Designing a minibinder against a diguanylate cyclase

The target is a diguanylate cyclase from Gammaproteobacteria, an enzyme of the kind that makes the bacterial messenger cyclic di-GMP.

Target sequence: MIACACSDQDWGPHTNMSTTEHSPSTATGSQTELEFLRLRVKELEKEIKSLNELVRTDGLTGLYNQRYFREALHRECERTQRSGDDFCLVLVDLDHFKKVNDHWGHEAGNIALKRTAKLIRATIRPTDLPCRYGGEEFAILLPGTPLMISVQVAERIRSTIAGAVIVIDDKTLTLTASFGVCAFQRNSTLSQDQLVETADKQLYQAKREGRNRVCYEPAKSHTRQQVSQSEKDMLSDLFGNKSD

Starting binder, 75 residues: NREAAELRRIFRAQLEEVLERVDRGEISVAGLIVFVEDRIREIIEILPRFRRRVEPFRRFARRVGFRVRFPGDDQ

The predicted pose of the binder on its target:
Amino acid sequence: MIACACSDQDWGPHTNMSTTEHSPSTATGSQTELEFLRLRVKELEKEIKSLNELVRTDGLTGLYNQRYFREALHRECERTQRSGDDFCLVLVDLDHFKKVNDHWGHEAGNIALKRTAKLIRATIRPTDLPCRYGGEEFAILLPGTPLMISVQVAERIRSTIAGAVIVIDDKTLTLTASFGVCAFQRNSTLSQDQLVETADKQLYQAKREGRNRVCYEPAKSHTRQQVSQSEKDMLSDLFGNKSD
Amino acid sequence: NREAAELRRIFRAQLEEVLERVDRGEISVAGLIVFVEDRIREIIEILPRFRRRVEPFRRFARRVGFRVRFPGDDQ
């Protein structure tokens, strides 16, 4: 039987020697340290804010990035629950964008993305929130905007993109986009992710129906969306050659 | 104004095709609204009094859930 005599007297020290002196009477010393820490917290908060601003937008398009958009979406869900004013989410995907990159190169794809972003920006109101949500995907938040008005906005964006000619080094290309729209209403039980999923299902439907179109949830019945013959006649007469 | 009359003639012809495509489901009612709205704006830019003729279109737009605004509308 061997007794193990371990010496804990290694000169790692077995004395913690730091007897740090308290300053027993100086509230001024503690106040100065508190002031230093308060200034340091302010500096860090300023740096955090500055870094957050640097990561709010997509560097290529200047639109908001996905992270900022999700924060804004959360705030709008809360606002609608409180105020009762609907908002809408629009998801956008450029049709056949891979072909643009494959045939024209990645710089052409970047030009197409920048152009698309400008067209979206030019169509929406200053209070609307446009975002580059993914590589060829965009999202638009339409605060205080009911579903059918949001569908009208999406259709205007679709038409503007479809009619635009994109110039790249003396060559031209055209492209289209597909859109999915959904509304968020007071007392909705949908989570933020479920709302995005709903809009994404409509975007998927737009692609399946032939692209270059807007799909939305909830959809109005077909009978409400039919154009009557009297309405067709009114539209034709509107452009008629009668003297004003 | 002959320029406005020519635009109206052209837009009427285009409208007939658009309406057929709406019936076939190729163009949505939202697309029809945007088409007509844009054409009215073009006419108003060269014939502002054309704004007097747009109320039936506004009524149609409201029925299907849309709002339209034109130059010269009250702000």

The site is mostly helical, spanning the target's M148 to S159 and a C-terminal stretch from Q225 to D244, with strand residues R213 and Y216 nearby. All structures and outcomes here come from computer predictions of the interface, not from measurement. Each variant is compared with the parent, the best design so far. Swaps are always in the binder, and residues numbered above 75 belong to the target.

1. What happens with A5E and G31E together? A5, in helix 1, only grazes the target's N241, and G31, in helix 2, grazes E155. Predicted binding is about the same, so the parent stays. E5 finds no steady partner, while E31 lies against the like-charged E155, and the binder's D38 loses its salt bridge to R156. Any cost may be small because these charges can turn toward water.

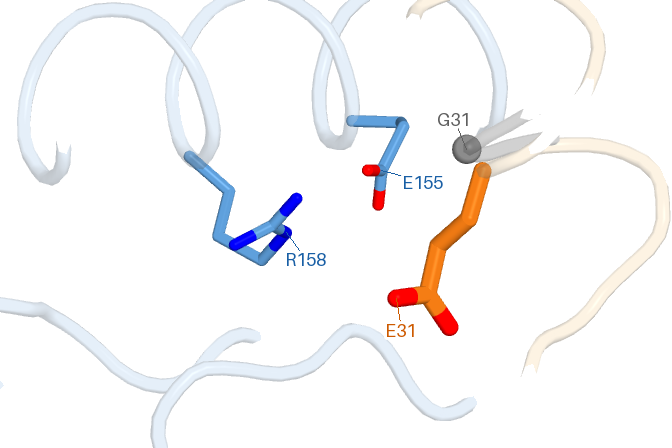
G31E beside the target's E155 and R158, with the old side chain gray, the new one orange and target residues blue. Only one of the repeated predictions is pictured each time, with dashes for its possible hydrogen bonds; only those that persist from model to model count as bonds in the text.

2. How does A5I fare, enlarging the alanine at the edge of the target's N241? No real change in binding is predicted, and the swap is dropped. Isoleucine hardly reaches N241 either, which suggests that this position has little to offer the interface.

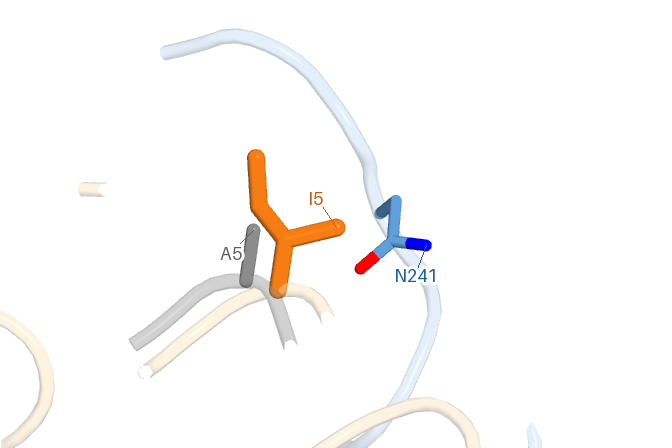
A5I with the target's N241.

3. What does D38Q do to helix 2, where the aspartate forms a salt bridge with the target's R156? Predicted binding holds level, and the parent stays. Q38 hydrogen-bonds to S159 instead, while the binder's E37 loses its hydrogen bond to Q152. Polar partners here seem fairly interchangeable.

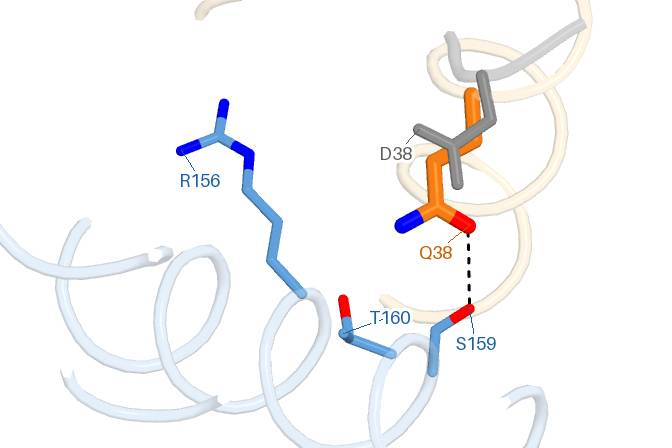
D38Q with the target's R156, S159 and T160.

4. What follows from pairing A30W with F50L? A30, in helix 2, rests on the target's E155, and F50, in helix 3, on L238. The pair is predicted to impair binding and is discarded. The binder shifts: W30 meets R186, V34 leaves E155 and R156, and L50 scarcely reaches L238. Tryptophan may be too bulky or leucine too short, but their effects cannot be separated.

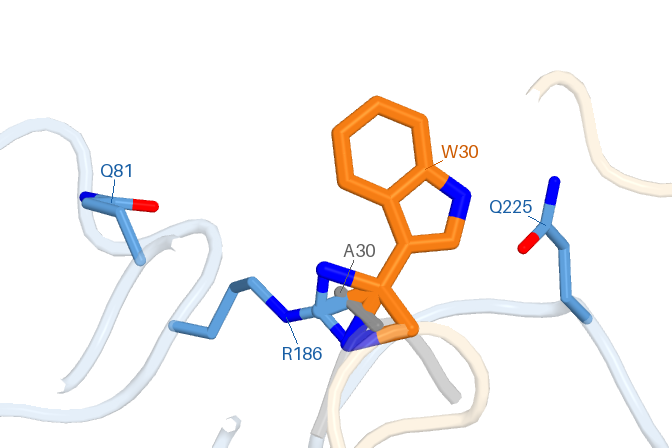
A30W with the target's Q81, R186 and Q225, the old binder laid onto the new pose.

5. What is the effect of R8L in helix 1? The arginine lies on the target's F239, hydrogen-bonds to the G240 backbone and forms a salt bridge with D244. Binding is predicted to stay much the same, so the parent is unchanged. Leucine keeps only the F239 contact, while the binder's R53 picks up L238 and the G240 backbone, perhaps compensating.

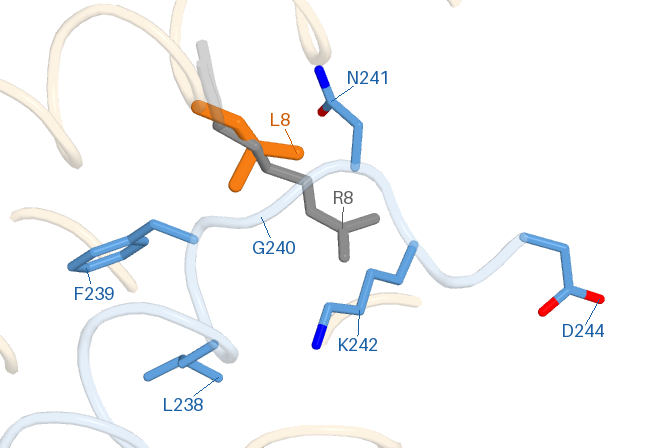
R8L with the target's L238 through K242 and D244.

6. What about V68G, at a loop valine that just brushes the target's Q152? This swap is predicted to impair binding and is not kept. The variant has no reliable placement on the target, so its contacts cannot be read. The valine's faint contact does not explain the result, though glycine may loosen the loop carrying the binder's F66 and R67.

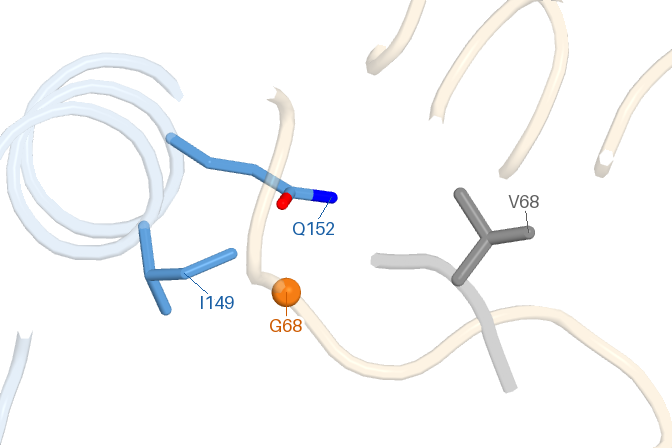
V68G with the target's I149 and Q152, the variant laid onto the earlier design's pose.

7. How does R8M compare, replacing the arginine that reaches the target's F239, G240 and D244? The prediction is essentially unchanged, and the parent stays. Like leucine, methionine retains only F239. Both results suggest that the arginine's polar bonds are dispensable.

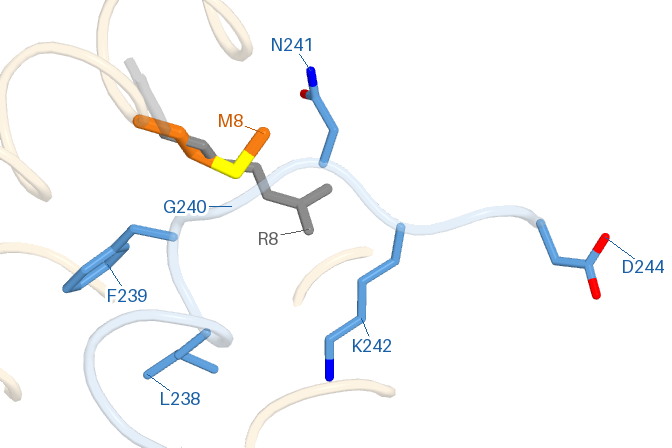
R8M with the target's L238 through K242 and D244.

8. What comes of reversing a charge in helix 3 with R63E? The arginine forms a salt bridge with the target's E231 and hydrogen-bonds to the backbone of R224 and Q226. Predicted binding neither improves nor suffers, and the swap is left behind. E63 gives up those bonds and sits near the like-charged E231. The contacts do not explain this tolerance, although water may screen the charges.

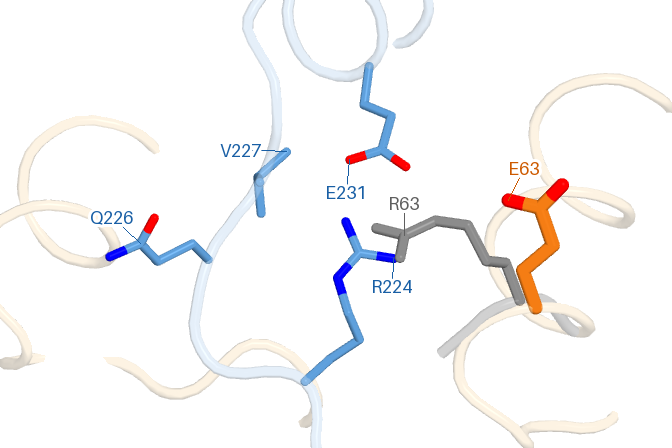
R63E with the target's R224, Q226, V227 and E231.

9. How do L32K and V36A play out in helix 2? Both original residues lie against the target's L235, and V36 also meets F239. Together the swaps are predicted to impair binding severely, and neither is kept. No dependable pose emerges. Adding a charge to a hydrophobic patch while trimming a neighbor probably undermines it, though either swap could dominate.

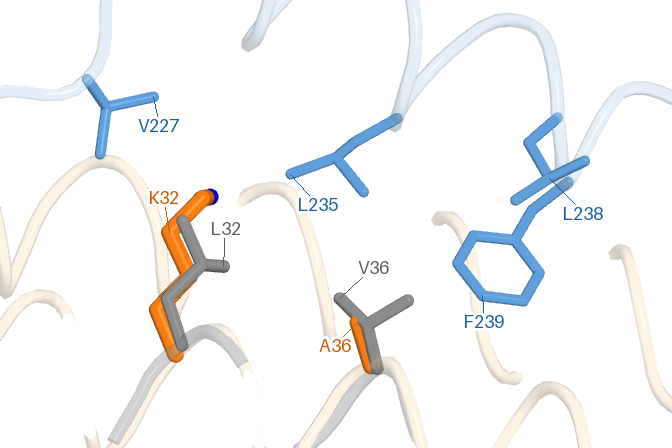
L32K and V36A with the target's V227, L235, L238 and F239.

10. What does F66L do in the loop after helix 3, where phenylalanine contacts the target's M148, V151 and Q152? It is predicted to improve binding greatly, and this variant becomes the parent. L66 nestles against M148, I149 and Q152, and the binder's A30 moves from E155 to V151. Leucine likely fits better than the rigid ring, staying hydrophobic while letting helix 2 settle alongside.

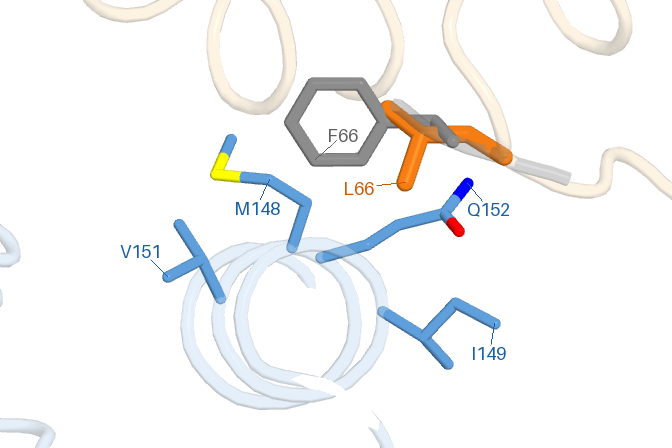
F66L with the target's M148, I149, V151 and Q152.

11. What happens when R9K joins A30P? R9, in helix 1, skims the target's F239 and N241, while A30 now rests on V151 and Q152. The pair is predicted to improve binding, and both swaps carry forward. K9 remains marginal, whereas P30 adds M148 to alanine's contacts. Proline is often comfortable near the start of a helix, and its compact ring may fill this spot, but this variant alone cannot assign the credit.

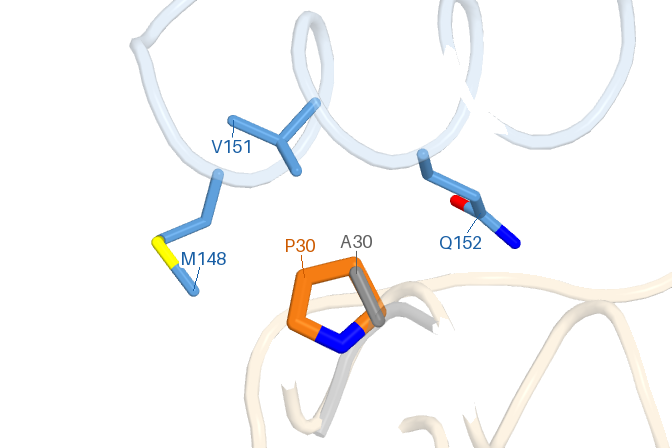
A30P with the target's M148, V151 and Q152.

12. How does the combination of V36F and R63K fare? V36 sits on the target's L235 and F239, and R63 engages E231 and the Q226 backbone. Impaired binding is predicted, so the parent stays. F36 adds L238, but the binder's L15 loses F239. K63 keeps the salt bridge, loses the backbone bond and nears the like-charged R224. Since position 63 tolerated glutamate earlier, crowding by F36 is the likelier, though unproven, cause.

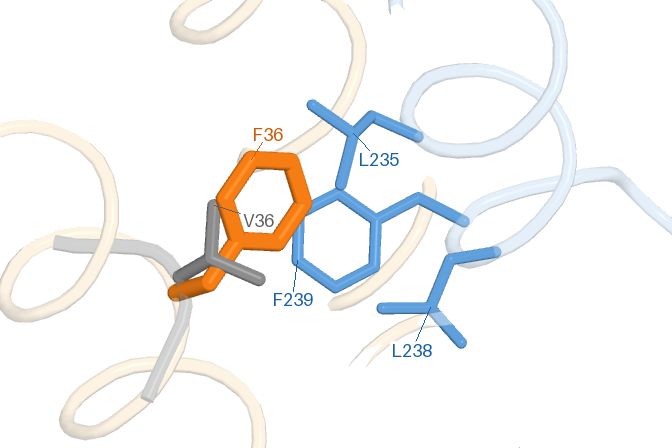
V36F with the target's L235, L238 and F239.

13. What do E26Q and S28N do in the loop before helix 2? E26 lightly touches the target's R213, and S28 lies against Y216. The pair is predicted to impair binding and is set aside. Q26 stays marginal, and N28 keeps Y216 while adding a hydrogen bond to E155. These contacts do not explain the decline. Possible causes are the lost negative charge near R213 or the loss of a serine suited to capping a helix.

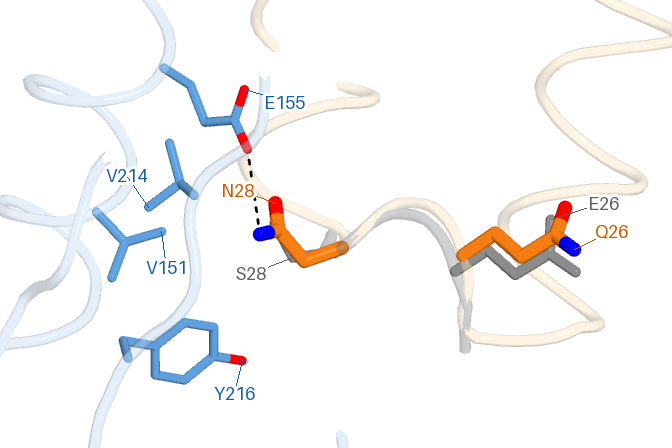
S28N and E26Q with the target's V151, E155, V214 and Y216.

14. What results from S28I with V29Y? S28 contacts the target's Y216, and V29, at the start of helix 2, contacts Q225. These swaps are predicted to impair binding, and both are dropped. I28 stays on Y216, while Y29 spreads across Q225, Q226 and V227 and bonds to the Q226 backbone, which the binder's R63 releases. Tyrosine may merely displace existing contacts, and replacing S28 may carry its own cost.

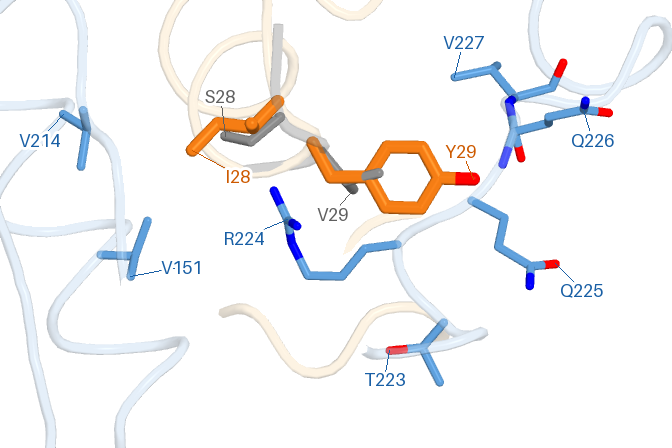
V29Y and S28I with the target's V151, V214 and T223 through V227.

15. What is the effect of F60S, at a helix 3 ring that lies across the target's V227, E231 and M234? The prediction is that it impairs binding sharply, so F60 stays. Serine hydrogen-bonds to E231 but reaches neither V227 nor M234. That bond apparently cannot replace the nonpolar surface the ring buries.

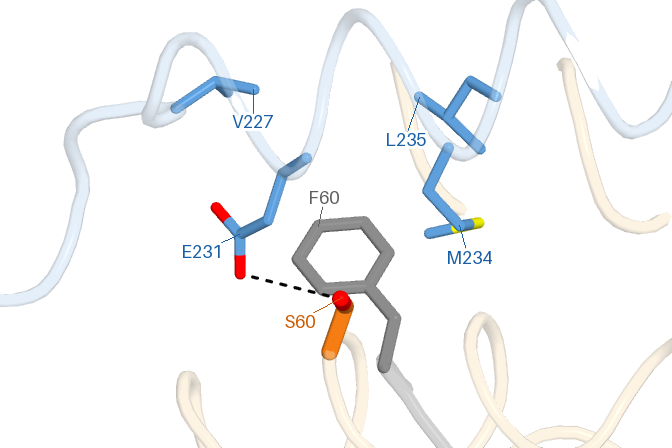
F60S with the target's V227, E231, M234 and L235.

16. What does K9R do, restoring arginine where lysine only skims the target's F239? Predicted binding is about equal, and the parent keeps K9. Arginine makes the same faint contact. This points to A30P as the source of the gain in variant 11.

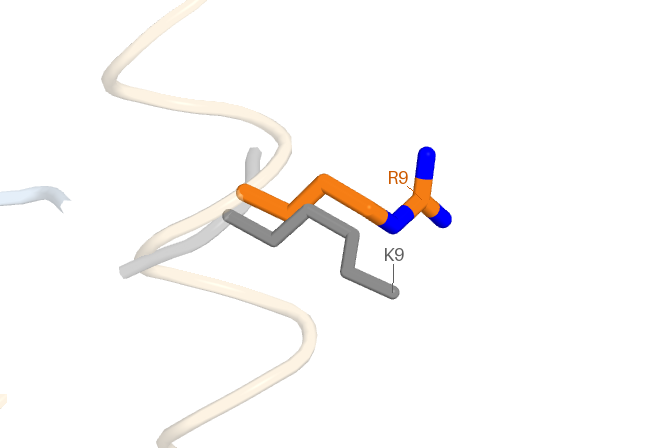
K9R, with no target residue close enough to be drawn.

17. How do L66T and V68Y fare together? L66 sits against the target's M148, I149 and Q152, while V68 brushes Q152 and R156. They are predicted to impair binding heavily and are not kept. Neither new residue holds a steady contact, and the binder also loses contacts from S28 to Y216 and P30 to Q152. Threonine is probably too small and polar for this patch, though tyrosine may also disturb the loop.

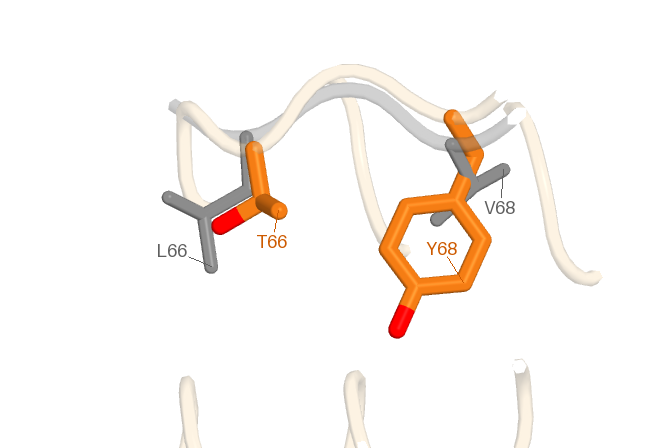
L66T and V68Y, the old binder laid onto the new pose, with no target residue close enough to be drawn.

The best design is variant 11, carrying R9K, A30P and F66L. Its modelled interface is confident, and it is predicted to bind far better than the start.

Final sequence: NREAAELRKIFRAQLEEVLERVDRGEISVPGLIVFVEDRIREIIEILPRFRRRVEPFRRFARRVGLRVRFPGDDQ

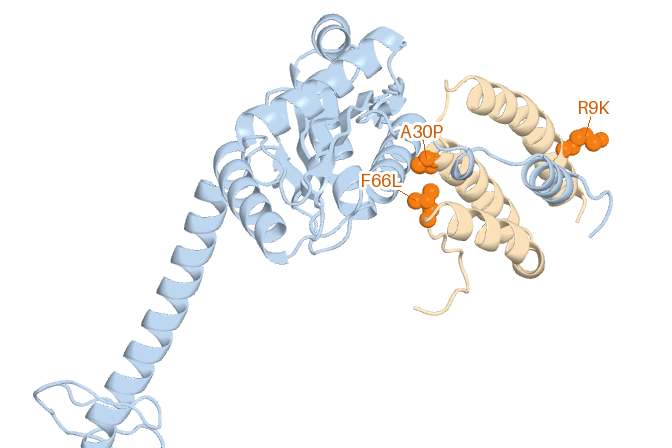
The final complex, with the target pale blue, the binder pale orange and side chains that differ from the start as orange spheres.

The predictions favor well-fitted hydrophobic side chains on two parts of this target. Around its M148, I149, V151 and Q152, they favor leucine at binder position 66 and compact proline at 30. Along its C-terminal stretch, they favor the large F60 ring over V227 and M234, and keeping L32 and V36 by the hydrophobic surface of L235 and F239. The binder's F11, L15, I40, I43 and F57 also cover that surface, though they are untested.

Binder positions 5, 8, 9, 31, 38 and 63 appear tolerant, and the salt bridges tested matter little to predicted binding. The predictions argue against a small polar residue at 60 and glycine at 68. Less certainly, because the swaps came in pairs, they argue against charge at 32, threonine at 66, replacing S28, shrinking V36 or F50, and bulky aromatics at 29, 30 or 36.